# Minibinder Mutants Against a DUF2793 Domain

The target is a DUF2793 domain-containing protein from Pseudomonadota.

Target sequence: MVTAGWQFSDPPNVAVVASQKIVLSGGWIAYVSHDSDDGAWQFHSSQSEPVSEEDAMVVSLQSIVMLDPTVIELADLPLGWHAWRSSKSSVWQRKMM

Starting minibinder, the first baseline: MSLTKEEKKLYEKLKKLGEEVYEEAKKKGPEEQKKLLKEFGKKFIELASEFLEENGDVIENYKYLLKLRREYTRKIRKLINQ

The predicted pose of the binder on its target:
Amino acid sequence: MVTAGWQFSDPPNVAVVASQKIVLSGGWIAYVSHDSDDGAWQFHSSQSEPVSEEDAMVVSLQSIVMLDPTVIELADLPLGWHAWRSSKSSVWQRKMM
Amino acid sequence: MSLTKEEKKLYEKLKKLGEEVYEEAKKKGPEEQKKLLKEFGKKFIELASEFLEENGDVIENYKYLLKLRREYTRKIRKLINQ
Repeated sequence: MVTAGWQFSDPPNVAVVASQKIVLSGGWIAYVSHDSDDGAWQFHSSQSEPVSEEDAMVVSLQSIVMLDPTVIELADLPLGWHAWRSSKSSVWQRKMM
Repeated sequence: MSLTKEEKKLYEKLKKLGEEVYEEAKKKGPEEQKKLLKEFGKKFIELASEFLEENGDVIENYKYLLKLRREYTRKIRKLINQ
């Protein structure tokens, strides 16, 4: 097996924010942002208004990739951009925030 | 509220960072305050990433740390908008 290495420019251990539903309950990832303010990655189970702190967790980016490898397509998502999709199997849409 | 022992250490580091940035921001004008806010966010991520490297792939009770980040973000934004 060829491991192409890590596709994100961020290291695998970088802290990212993710909805608790994704991390603990098997929820699929519907929304991703690469925030320009601080370089943070966020992964959420819906496109709706910002998730409350009660619903958020911090995990490594590596953990998110292992949970849902389809986010690897977004490894080149620029700072200040976000991406969304309407189902787990849909193509990612992306746009500048 | 049940932070683990290691998460409590991270919490205290992040709280100290927030306090230091806020005290510095009080001495500055809006443009430097915006820079400090951005640097606070970056350093927050850096400390959390170091924690994950040293302690495992998850911060299980991070909601309290995110509340802390939002508290200091709000305080600094309040200065910017004066």

Every structure and every effect on binding described here is computed, taken from how a structure prediction model scores the interface, and none has been measured.

## Helix 2, helix 3 and the flank of helix 1

**What happens if A48 in helix 2 becomes isoleucine and Y62 in helix 3 becomes glutamate (A48I, Y62E)?**

Result: this mutant is expected to be a weaker binder than the baseline, which stays unchanged. In the baseline, the binder's Y62 rests against the target's V58, while A48 only grazes the target's A15. The model doesn't settle on a trusted position for the mutant, so its new contacts can't be read. An acidic side chain probably suits nonpolar V58 less well than an aromatic ring does, but the two changes came together and A48I may share the blame.

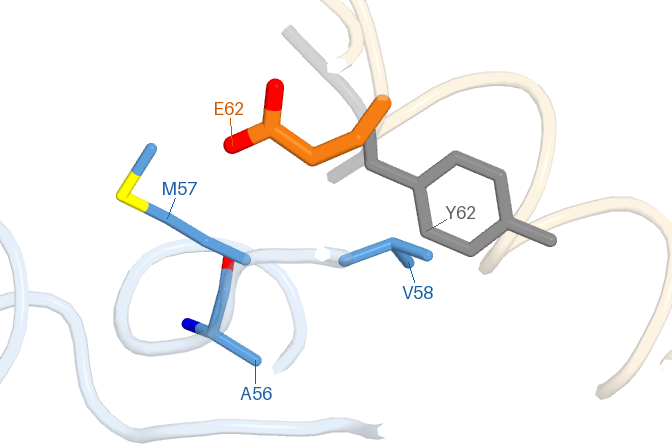
Close-up of Y62E, with the old side chain in gray, the new one in orange and the target's A56, M57 and V58 in blue. Throughout, dashed lines are the polar contacts of just the one model drawn; the text follows the consensus of the predictions, so the two can differ.

**What if two charges are reversed, E12K in helix 1 and K75E in helix 3?**

Result: no real difference is expected, and the baseline is kept. Neither binder residue has a steady contact with the target, before or after. Some contacts shift elsewhere: the binder's D57 gains hydrogen bonds to the target's S60 and Q62, while the binder's K63 loses its salt bridge with the target's E54. The likely reason for the flat outcome is that both positions lie away from the target, where a charge has little to act on.

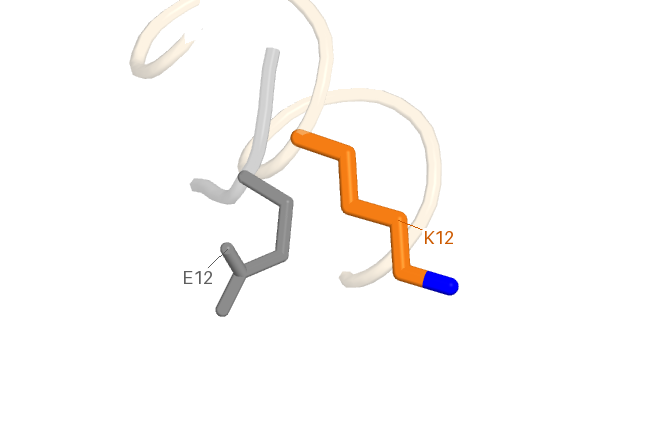
Close-up of E12K, with no target residue close enough to be drawn.

**Can S49, in the middle of helix 2, be replaced by methionine (S49M)?**

Result: the change is expected to hurt badly, so the baseline keeps its serine. S49 does several jobs at once. Its backbone hydrogen-bonds to the target's N13, its side chain hydrogen-bonds to the backbone of the target's A15, and it sits against the target's V14. The mutant has no trusted placement. Methionine is larger and its side chain can't replace serine's hydroxyl in that hydrogen bond, which probably accounts for much of the loss.

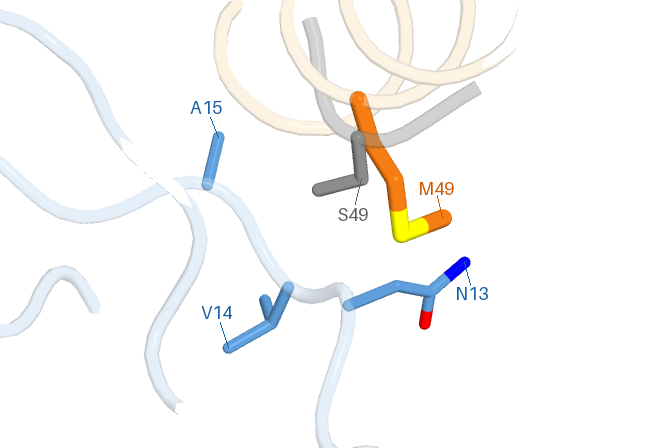
Close-up of S49M beside the target's N13, V14 and A15.

**Does Y11 in helix 1 matter if it is cut back to alanine (Y11A)?**

Result: the mutant is expected to bind about as well as the baseline, which carries on as before. Neither the tyrosine nor the alanine has a steady contact with the target. As with E12K and K75E, the binder's D57 picks up hydrogen bonds to the target's S60 and Q62, and the binder's K63 loses its salt bridge with the target's E54, with no visible effect on the outcome. Even a large aromatic ring seems to count for little when it does not meet the target.

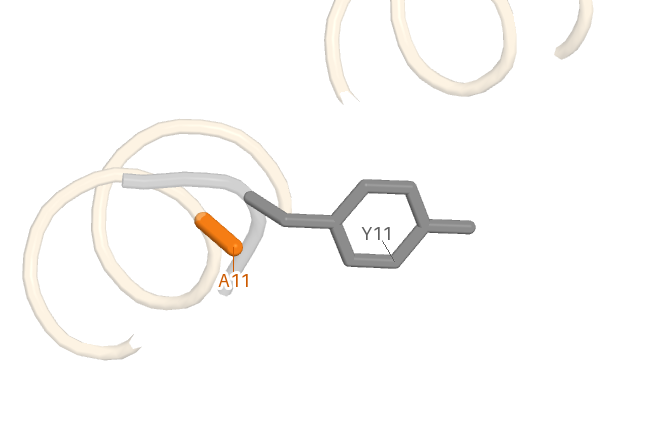
Close-up of Y11A, with no target residue close enough to be drawn.

## The helix 2 face and the charged edge of helix 3

**What if S49 becomes aspartate while R69 in helix 3 becomes phenylalanine (S49D, R69F)?**

Result: this pair is expected to hurt, and neither change is carried forward. The baseline has S49's hydrogen bonds to the target's N13 and A15, plus a salt bridge between the binder's R69 and the target's D38. The model gives no reliable position for the mutant. Phenylalanine has no charge to offer D38, and aspartate brings a negative charge to a spot held by a small neutral residue. Either could be responsible, since the changes were not tried apart.

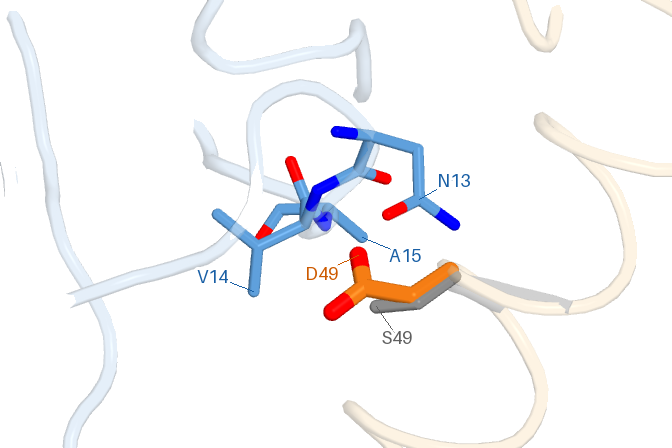
Close-up of S49D, laid onto the earlier design's pose, beside the target's N13, V14 and A15.

**Can tryptophan stand in for the tyrosine at position 62 of helix 3 (Y62W)?**

Result: expect no real change in binding; the baseline keeps Y62. Both side chains lie against the target's V58. D57 of the binder gains a hydrogen bond to the target's S60, and K63 again loses its salt bridge with the target's E54. One aromatic ring system replaces another here, so the nonpolar contact with V58 survives, which fits the even outcome.

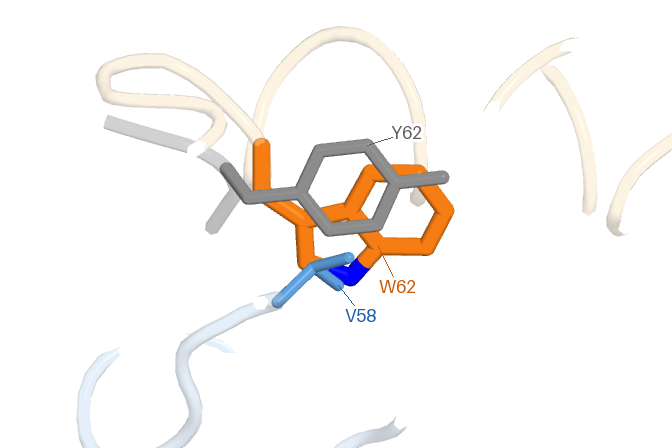
Close-up of Y62W beside the target's V58.

**What does reversing the charge of K63 in helix 3 do (K63E)?**

Result: the mutant is expected to be a weaker binder, so K63 stays in the baseline. In the baseline this lysine lies along the target's E53 and forms a salt bridge with the target's E54. The mutant's own contacts are unknown, because the model reaches no dependable pose. The plausible reason is simple: glutamate would bring a third negative charge to a pair of acids.

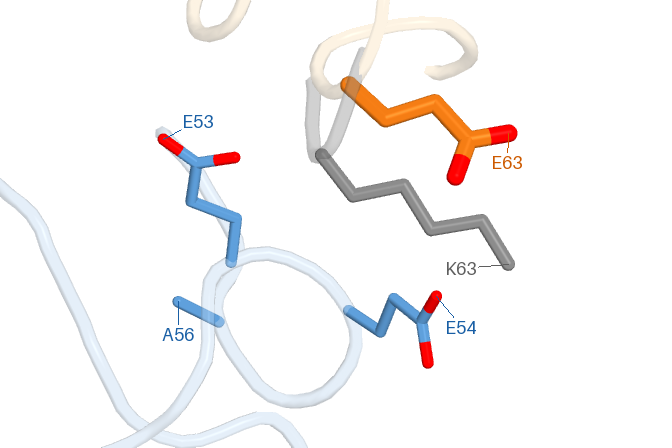
Close-up of K63E beside the target's E53, E54 and A56.

**Is arginine as good as lysine at position 42 of helix 2 (K42R)?**

Result: the two are expected to perform alike, and the baseline goes on with K42. Both the lysine and the arginine sit against the target's D38. Each carries a positive charge that suits an acidic neighbor, so the exchange keeps the feature that probably matters most.

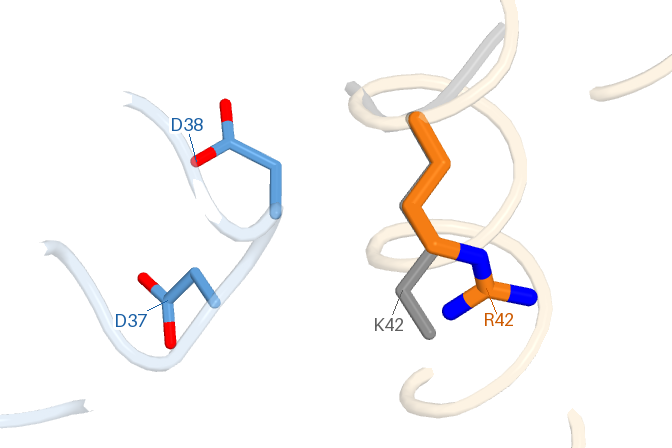
Close-up of K42R beside the target's D37 and D38.

**What if I45, on the helix 2 face, becomes asparagine (I45N)?**

Result: this change is expected to hurt, and the baseline retains I45. The isoleucine nestles against the target's D38 and A40. No trusted pose is available for the mutant, so asparagine's contacts remain unknown. Asparagine is polar and would give up nonpolar contact with A40, a likely reason for the weaker prediction.

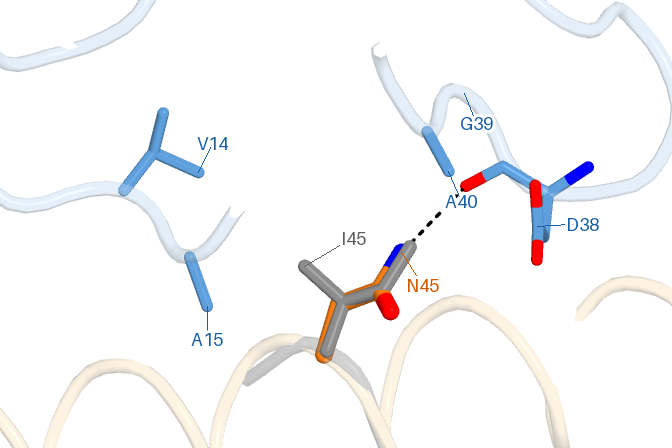
Close-up of I45N beside the target's V14, A15, D38, G39 and A40.

## The far end of helix 2

**What if the binder's E53, near the end of helix 2, becomes lysine (E53K)?**

Result: the mutant is expected to be a stronger binder, and E53K enters the baseline. The old glutamate made a hydrogen bond to the target's N13 and lay against it; the new lysine keeps only the second contact. The binder's D57 gains hydrogen bonds to the target's S60 and Q62, but similar gains came with no benefit in E12K/K75E and Y11A. The contacts therefore don't explain the improvement. A positive charge may simply suit a target surface with several acids nearby.

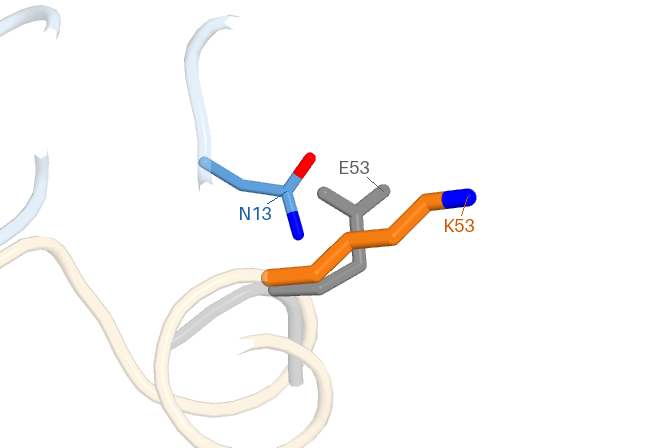
Close-up of E53K beside the target's N13.

**What if A48 becomes glutamine and L52 becomes phenylalanine, both in helix 2 (A48Q, L52F)?**

Result: together these changes are expected to help, and both join the baseline. L52 already met the target's A15, V59 and S60; F52 touches the same three and adds the target's V58. Q48 makes only light contact with the target's A15 and V58, where A48 grazed A15 alone. Two contacts elsewhere disappear: K38 with the target's D37, and L66 with the target's V58. The larger, nonpolar ring of F52 is a reasonable source of the gain, though A48Q was never tested separately.

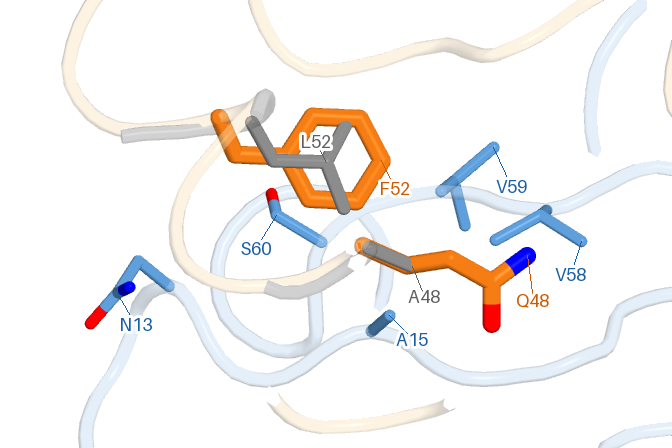
Close-up of L52F and A48Q beside the target's N13, A15, V58, V59 and S60.

## The loop and the neighboring helix faces

**What if D57 in the loop becomes leucine, with Y62W alongside it (D57L, Y62W)?**

Result: this mutant is expected to be a much weaker binder, and the baseline keeps D57 and Y62. D57 hydrogen-bonds to the target's S60 and Q62; L57 keeps a backbone hydrogen bond with S60 but loses the bonds its side chain made. W62 actually touches more of the target than Y62 did, adding Q20, E53 and E54. Because Y62W alone made no real difference on an earlier baseline, suspicion falls on D57L, whose nonpolar side chain can't form those hydrogen bonds.

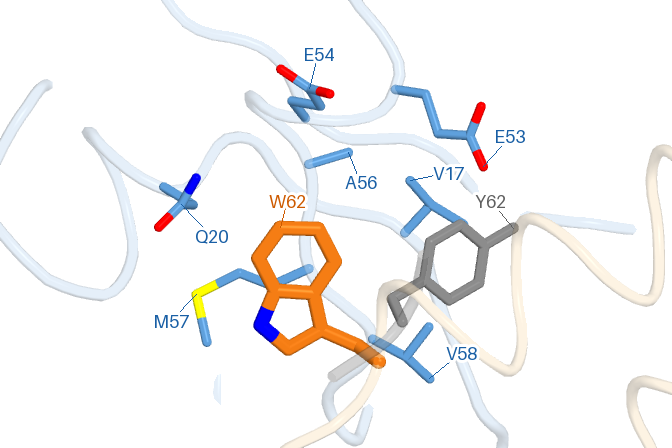
Close-up of Y62W beside the target's V17, Q20, E53, E54, A56, M57 and V58.

**What if the loop's E60 becomes leucine (E60L)?**

Result: the change is expected to help, and E60L is carried forward. The contacts say little about why: E60 made only faint contact with the target's M57, and L60 shows no steady contact at all. One possibility is that a nonpolar side chain is more at ease than an acid near nonpolar M57.

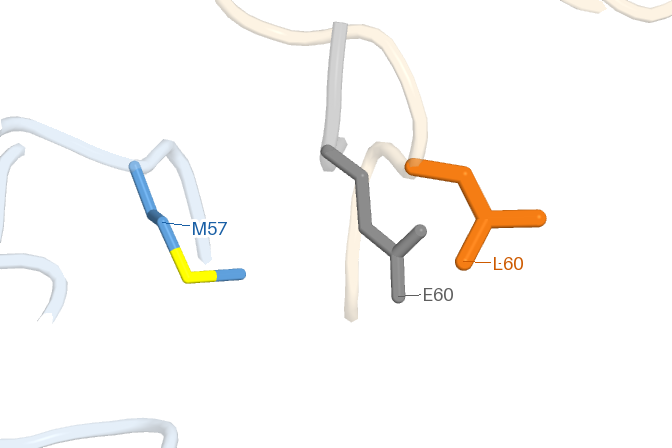
Close-up of E60L beside the target's M57.

**Does a bigger side chain at position 45 work, combined with K67N in helix 3 (I45F, K67N)?**

Result: the pair is expected to hurt badly, so I45 and K67 remain in the baseline. F45 reaches more of the target than I45, adding A15 and V17 to D38 and A40. N67 loses the contact K67 had with the target's E53. More contact plainly does not mean a better prediction here. Phenylalanine's bulk may fit poorly, and K67N also removes a positive charge near an acid; the two effects can't be separated.

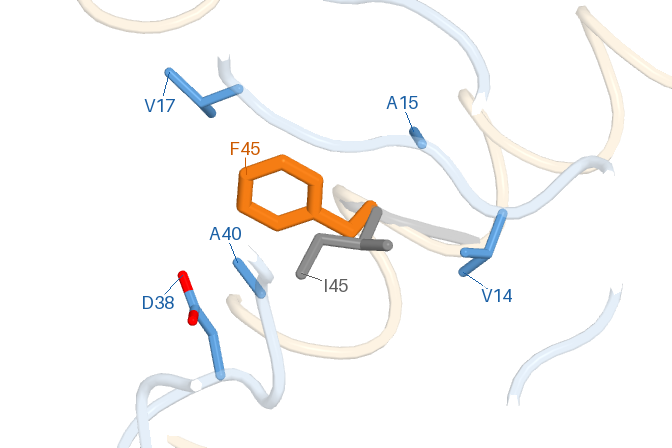
Close-up of I45F beside the target's V14, A15, V17, D38 and A40.

**What if F52 gains a hydroxyl and R70 in helix 3 loses its charge (F52Y, R70Q)?**

Result: this mutant, too, is expected to be a far weaker binder, and the baseline holds. F52 lies among the target's N13, A15, V58, V59 and S60, while R70 forms a salt bridge with the target's E53. The model finds no trusted pose for the mutant. Tyrosine puts a polar group into a largely nonpolar contact, and glutamine can't form a salt bridge, so either change could contribute.

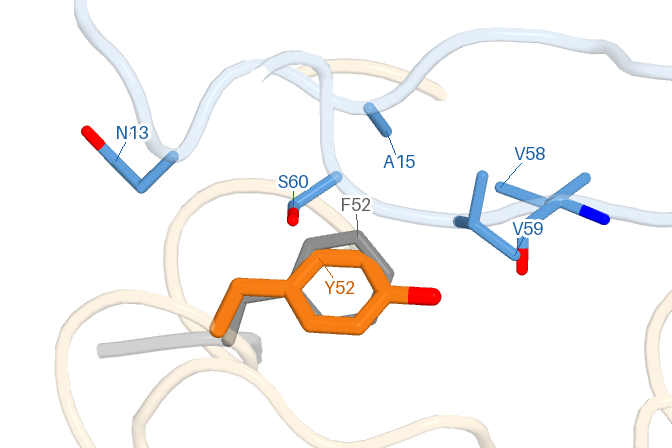
Close-up of F52Y beside the target's N13, A15, V58, V59 and S60.

**What if the loop's V58 becomes threonine and L66 in helix 3 becomes arginine (V58T, L66R)?**

Result: the combination is expected to help, and both changes enter the baseline. The binder's V58 sat against the target's V59; T58 makes only light contact with the target's V58 and V59. L66 touched the target's E53 and V58, whereas R66 stays by E53 and adds a salt bridge with it. That pairing of opposite charges is a likely contributor, but the changes were not separated.

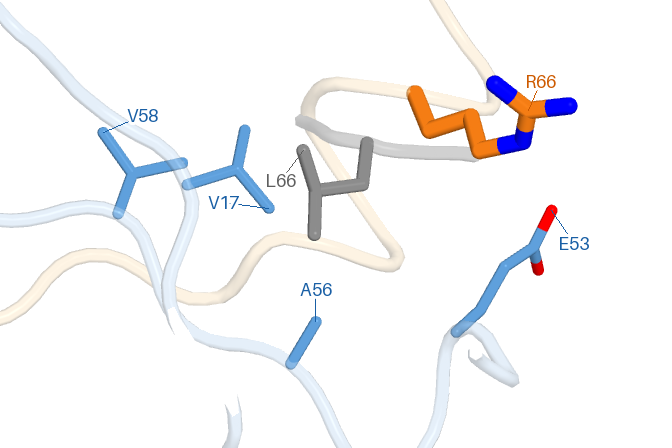
Close-up of L66R beside the target's V17, E53, A56 and V58.

## The whole interface

The final design carries A48Q, L52F, E53K, V58T, E60L and L66R. It is expected to be a far stronger binder than the starting design, and the model is confident in its predicted interface.

Final design: MSLTKEEKKLYEKLKKLGEEVYEEAKKKGPEEQKKLLKEFGKKFIELQSEFFKENGDTILNYKYLRKLRREYTRKIRKLINQ

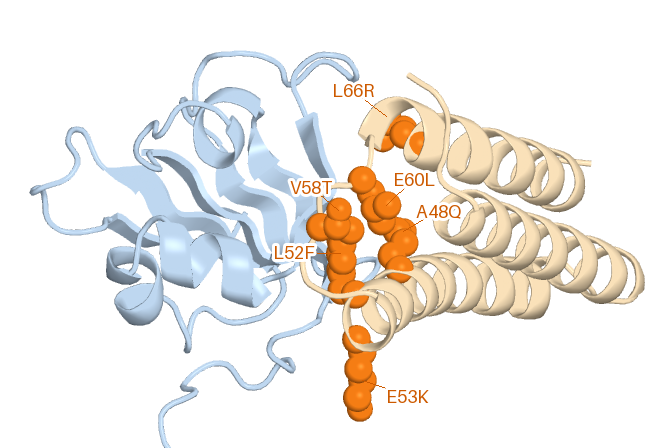
The whole final complex, with the target in pale blue, the binder in pale orange and the side chains that differ from the start as orange spheres.

## What this target wants from a binder

The predictions favor a helix 2 with a mostly nonpolar core. Position 45 does best with isoleucine: asparagine is predicted to hurt, and phenylalanine did too, though alongside K67N. Position 52 appears to want a large nonpolar ring, with the caution that both L52F and F52Y were tried with partners. Between them, position 49 calls for serine, small and able to hydrogen-bond to the target's A15 backbone.

Around that core, the target's acids favor positive charge. K42 or R42 suits D38, K63 answers E54, and R66 and R69 pair with E53 and D38. Placing an acid at position 63 is the clearest thing to avoid. Lysine at position 53 is also favored, though its contacts don't show why.

In the loop, D57 is best left alone for its hydrogen bonds to the target's S60 and Q62, while leucine is favored over glutamate at position 60. At position 62, tyrosine and tryptophan look interchangeable, and glutamate is a poor prospect, although it was tried only with A48I. Changes at Y11, E12 and K75, which don't meet the target, are predicted to matter little.